# Mutational analysis of a minibinder against an ABM domain-containing protein

The target was an ABM domain-containing protein from Rhodospirillales, with the sequence: MQTTTPTGTLAFTVTWEAKPGEVPALTEIVRRFLPLARQESGTQLLTVQQDAADPGKFLFYEIFDDEAAFAAHQEMPHFRELILEQALPRLLKRERTRYTPL

The starting design was an 83-residue minibinder: VSEAGLRKAERMGDVVEAYVYFFKPDEIDQEDLAEARSLIARAAELAKKAEGPDPGEEYRSLVAQAKVIMRRFEKVFLKNYGQ

The site combined a helical surface of the target, including Q74, F79, R80, L84, E85, L88 and P89, with neighbouring strand residues such as L92, R94 and R96. The binder approached it with helix 1, helix 3 and its C-terminal tail. Mutations, always in the binder, were made on the best design so far and compared with it. All structures and changes in binding were computed, and none was confirmed by measurement.

## 1. Y19E

With Y19E installed, the design was predicted to be a far inferior binder. The tyrosine, in helix 1, had rested against target L88, whereas the glutamate variant could not be placed reliably on the target. A charged carboxylate was probably a poor substitute for an aromatic ring beside leucine.

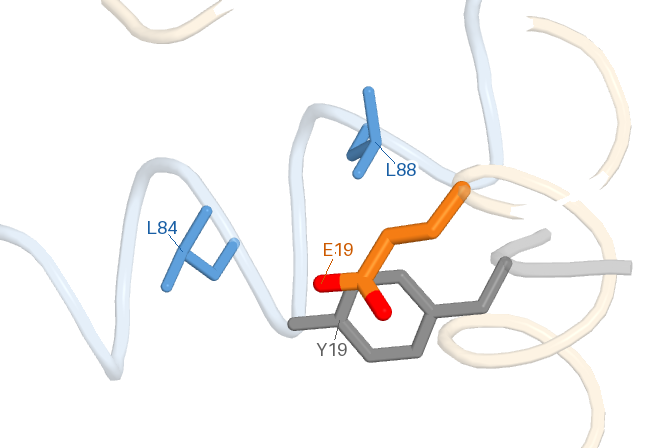
Y19E near target L84 and L88, with the old side chain in gray, the new one in orange and target residues in blue. In every panel, a dashed line is a polar contact in that particular model; the text counts only contacts that most of the models share.

## 2. L78F

Modelled binding deteriorated sharply with L78F. The leucine, in helix 3, had lain against target Q74, and its replacement left the binding arrangement uncertain. Both side chains are hydrophobic, so the ring's bulk or rigid shape was the likelier difficulty.

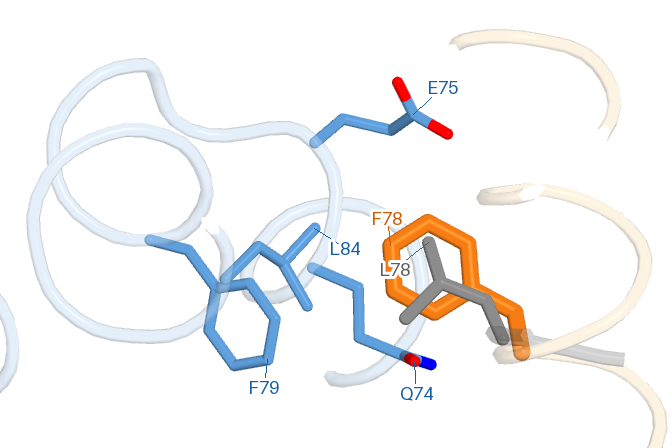
L78F with target Q74, E75, F79 and L84.

## 3. R71T

The predicted consequence of R71T was weakened binding. This helix 3 arginine had packed against target R80 despite their like charges, while threonine made no lasting contact. The reach of the long side chain may have been worth more than the repulsion cost.

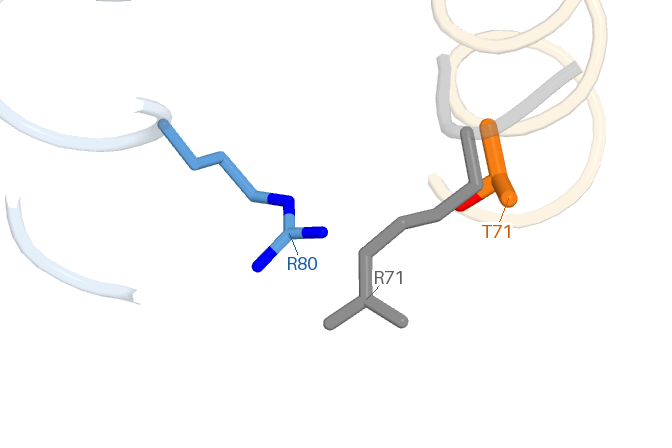
R71T beside target R80.

## 4. E74D

E74D was classed as strongly affinity-lowering in the predictions. In helix 3, the glutamate had formed a salt bridge with target R80 and packed against both it and target L84. No dependable arrangement emerged with aspartate, which keeps the charge but is one methylene shorter, suggesting that the charge needed to reach far enough.

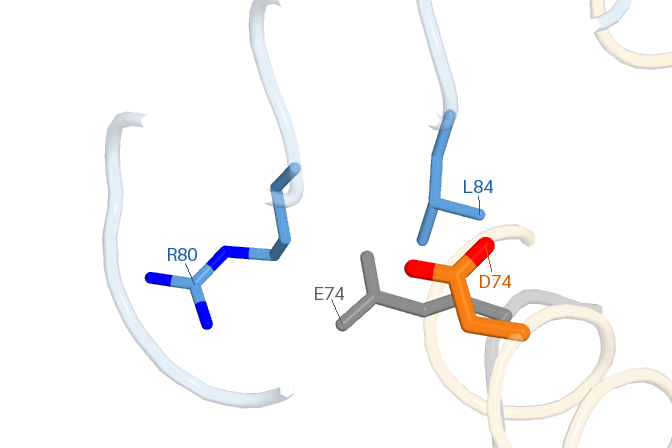
E74D with target R80 and L84.

## 5. D14N

The D14N variant was expected to keep roughly the same affinity. The helix 1 aspartate had leaned on target P89, which asparagine only grazed. Neither the charge nor that close contact seemed essential, and the mutation was not retained.

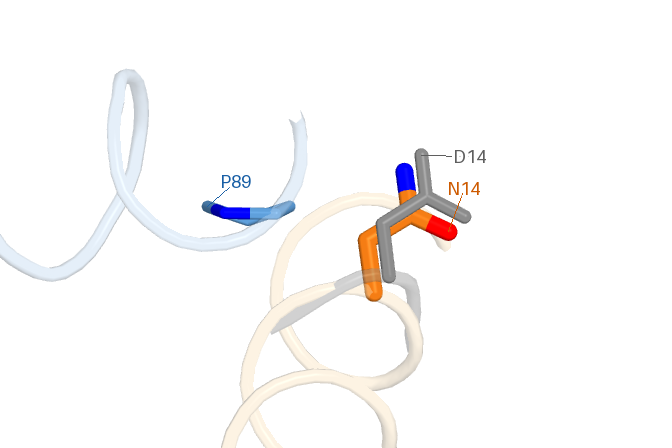
D14N beside target P89.

## 6. G82H

With G82H, the design was modelled as an about equivalent binder. The tail glycine's backbone hydrogen bond to target R96 gave way to faint histidine contacts with target F12, R96 and R98. The position apparently tolerated a larger residue without benefiting, and glycine stayed.

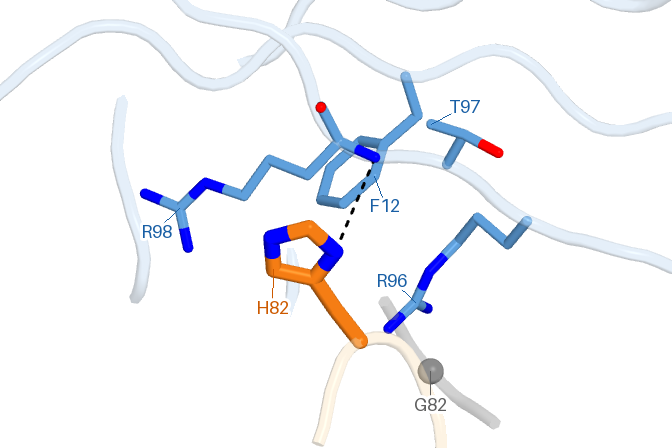
G82H near target F12, R96, T97 and R98, with the old binder laid onto the new pose.

## 7. L78Q

Predicted binding deteriorated with L78Q. Glutamine preserved the packing against target Q74 and added a hydrogen bond to its backbone. In the tail, binder G82 gained a backbone hydrogen bond to target R94, while binder Q83 met target V14 and hydrogen-bonded to target E62. Binder R71, however, lost contact with target R80. The new polar bonds may not have repaid the cost of replacing a hydrophobic side chain at the interface.

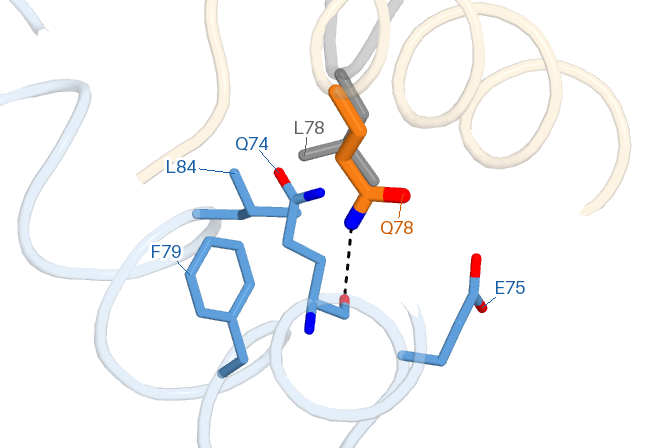
L78Q with target Q74, E75, F79 and L84.

## 8. D26G

The computed consequence of D26G was strengthened binding. Neither residue at this loop position held a contact with the target, although binder R71 gained a salt bridge with target E85. Glycine might have eased the loop's conformation, or the removal of a charge might have helped indirectly. The variant became the best design so far.

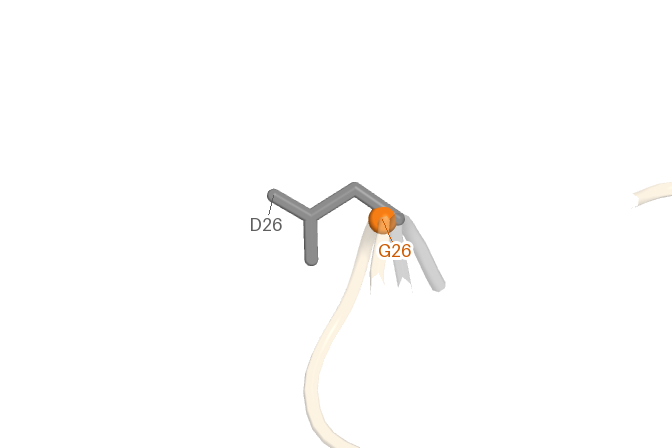
D26G, with no target residue near enough to be drawn.

## 9. L78F with G26 present

On the new background, L78F was again predicted to be strongly affinity-lowering. This time the ring could be located, touching target F79 and L84 as well as Q74. Yet the salt bridge from binder R71 to target E85 disappeared, as did the backbone bond from binder G82 to target R96. The ring may have made room for itself at its neighbours' expense.

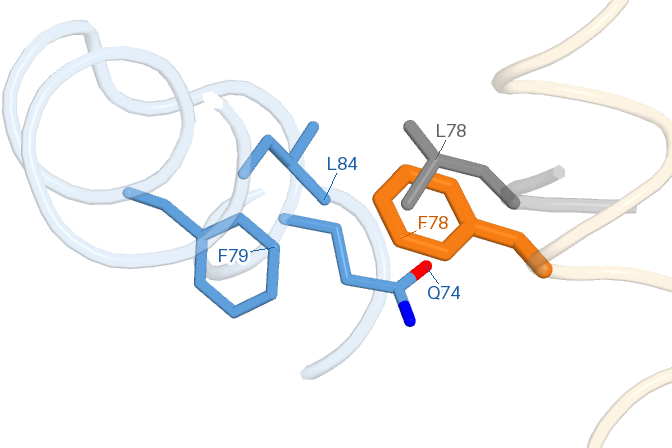
L78F against target Q74, F79 and L84.

## 10. F23M

The F23M variant was expected to gain affinity. Position 23 lay in the loop just after helix 1, and neither phenylalanine nor the more flexible methionine engaged the target consistently. The contacts therefore did not explain the gain. M23 was carried forward with G26.

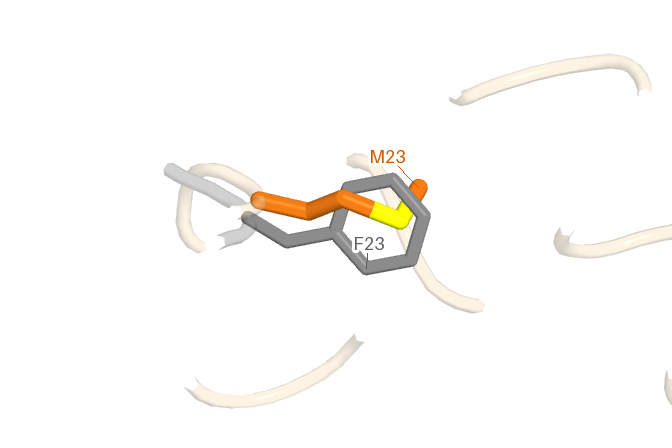
F23M, with no target residue within drawing range.

## 11. G82F

With G82F installed, the design was predicted to bind about equally well. Phenylalanine exchanged the backbone hydrogen bond to target R96 for packing against target F70. As with histidine, a ring here brought no evident net advantage, and glycine was kept.

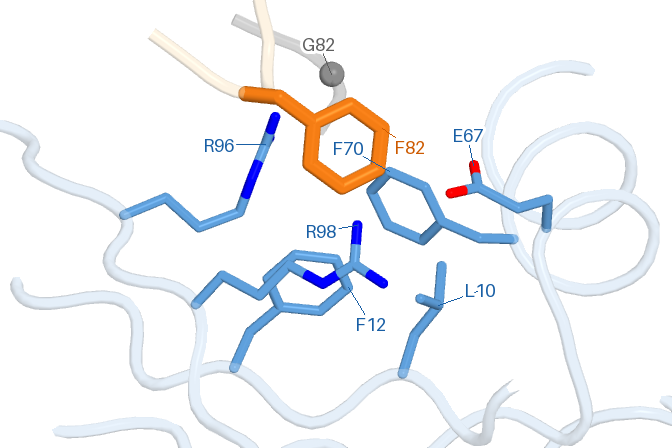
G82F near target F12, F70, R96 and R98, with the old binder superimposed on the new pose.

## 12. E74L

Computed binding fell steeply with E74L. Glutamate had paired with target R80 while touching target L84, and the leucine variant found no convincing placement. Leucine could in principle suit a hydrophobic neighbour, but it cannot form a salt bridge. Together with E74D, this suggested a need for both charge and length.

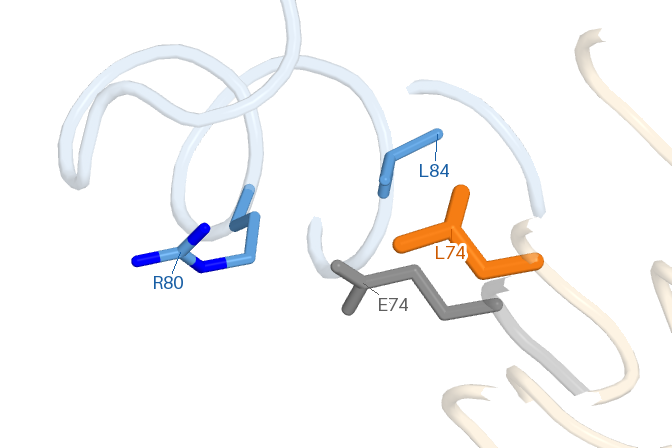
E74L with target R80 and L84.

## 13. R71W

R71W resulted in weakened binding in the model. Tryptophan only brushed target R80, against which arginine had packed. Since both a small residue and a bulky one had fared worse, arginine's flexible reach or its charge probably mattered. Its salt bridge with target E85 had appeared only intermittently and was an uncertain explanation.

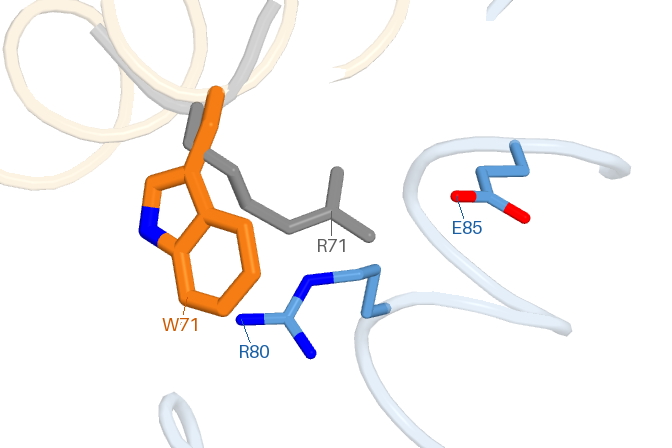
R71W near target R80 and E85.

## 14. R11S and F77Y

The combination of R11S and F77Y was predicted to be affinity-enhancing. In helix 1, R11 had made no stable contact, and serine just grazed target E85. In helix 3, tyrosine preserved phenylalanine's packing on target L84 and L88, but replaced packing on target R94 with a hydrogen bond. Such a ring with a polar tip plausibly suited the border between leucines and an arginine.

The backbone bond of binder G82 also moved from target R96 to R94, and binder Q83 gained hydrogen bonds to target W16, through a backbone contact, and E62. Neither mutation was tested alone, so the credit could not be divided. Both were carried forward.

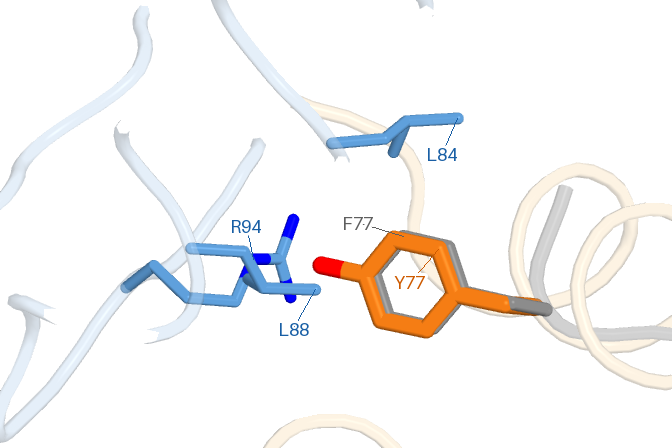
F77Y with target L84, L88 and R94.

## 15. Y81K

The Y81K variant was expected to lose affinity. At the end of helix 3, Y81 had made a backbone hydrogen bond to target R94, whereas lysine lay against target R96. Binder F22 and G82 also lost their contacts with target R94, and binder Q83 left target V14. A positive charge beside two arginines, or the loss of the ring, may have unsettled this end of the interface.

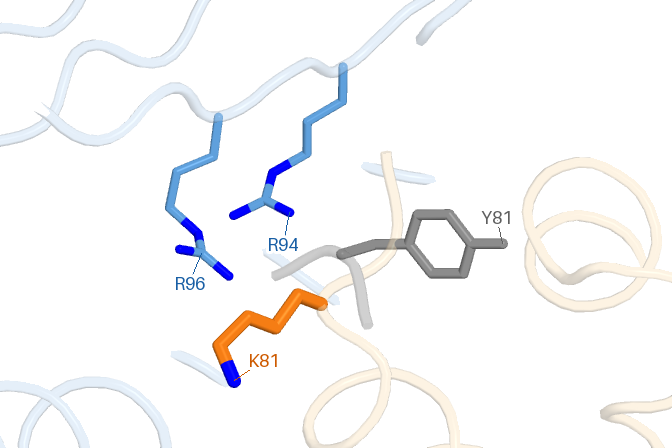
Y81K near target R94 and R96.

## 16. Y77F and G82A

With Y77F and G82A together, the design was modelled as an inferior binder. Phenylalanine still packed on target L84, L88 and R94 but lacked the hydrogen bond. Alanine lost the backbone bond to target R94 and only skimmed target F70, Q74 and R96. Binder Q83 lost its contacts with target V14, W16 and E62. Either mutation, or both, could have displaced the tail, and neither was kept.

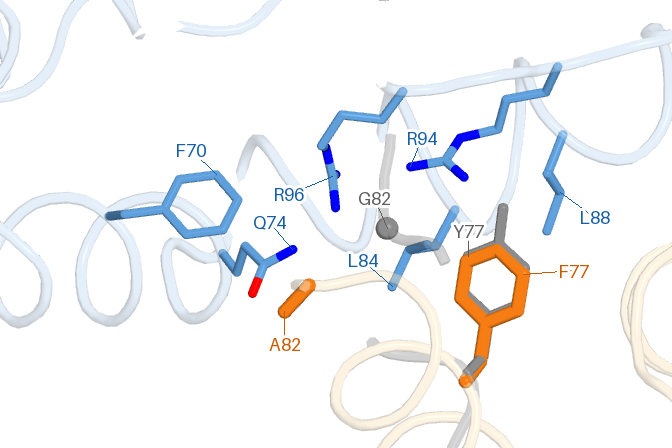
Y77F and G82A with target F70, Q74, L84, L88, R94 and R96.

## The final design and the requirements of the site

The best design overall came from step 14 and carried R11S, F23M, D26G and F77Y. It was predicted to bind far better than the starting design, with a confidently modelled interface. Its sequence was: VSEAGLRKAESMGDVVEAYVYFMKPGEIDQEDLAEARSLIARAAELAKKAEGPDPGEEYRSLVAQAKVIMRRFEKVYLKNYGQ

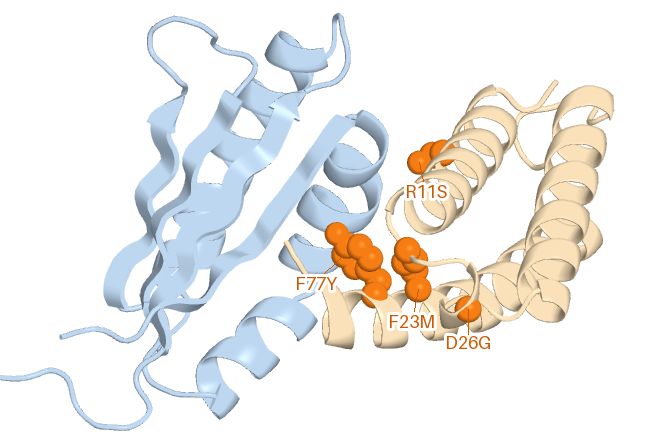
The final complex, with the target in pale blue, the binder in pale orange and side chains that differ from the start as orange spheres.

The predictions favored hydrophobic cover for target L84 and L88. In helix 1, binder A18, Y19 and F22 surrounded target L88, while binder Y21 hydrogen-bonded to the backbone of target L92, although of these only Y19 was tested. In helix 3, they favored glutamate at 74 to reach target R80, leucine at 78 against target Q74, F79 and L84, and arginine at 71. Tyrosine at 77, bonded to target R94, was supported only in paired mutations. Binder Y81 and G82 also held target R94 through backbone bonds, with binder Q83 reaching target V14, W16 and E62.

Binder positions 14 and 82 tolerated the single substitutions tried, and the loop after helix 1 favored M23 and G26 without direct target contact. The predictions argued against glutamate at 19, threonine or tryptophan at 71, a shorter or uncharged side chain at 74, phenylalanine or glutamine at 78, and lysine at 81, even where the replacement made new contacts.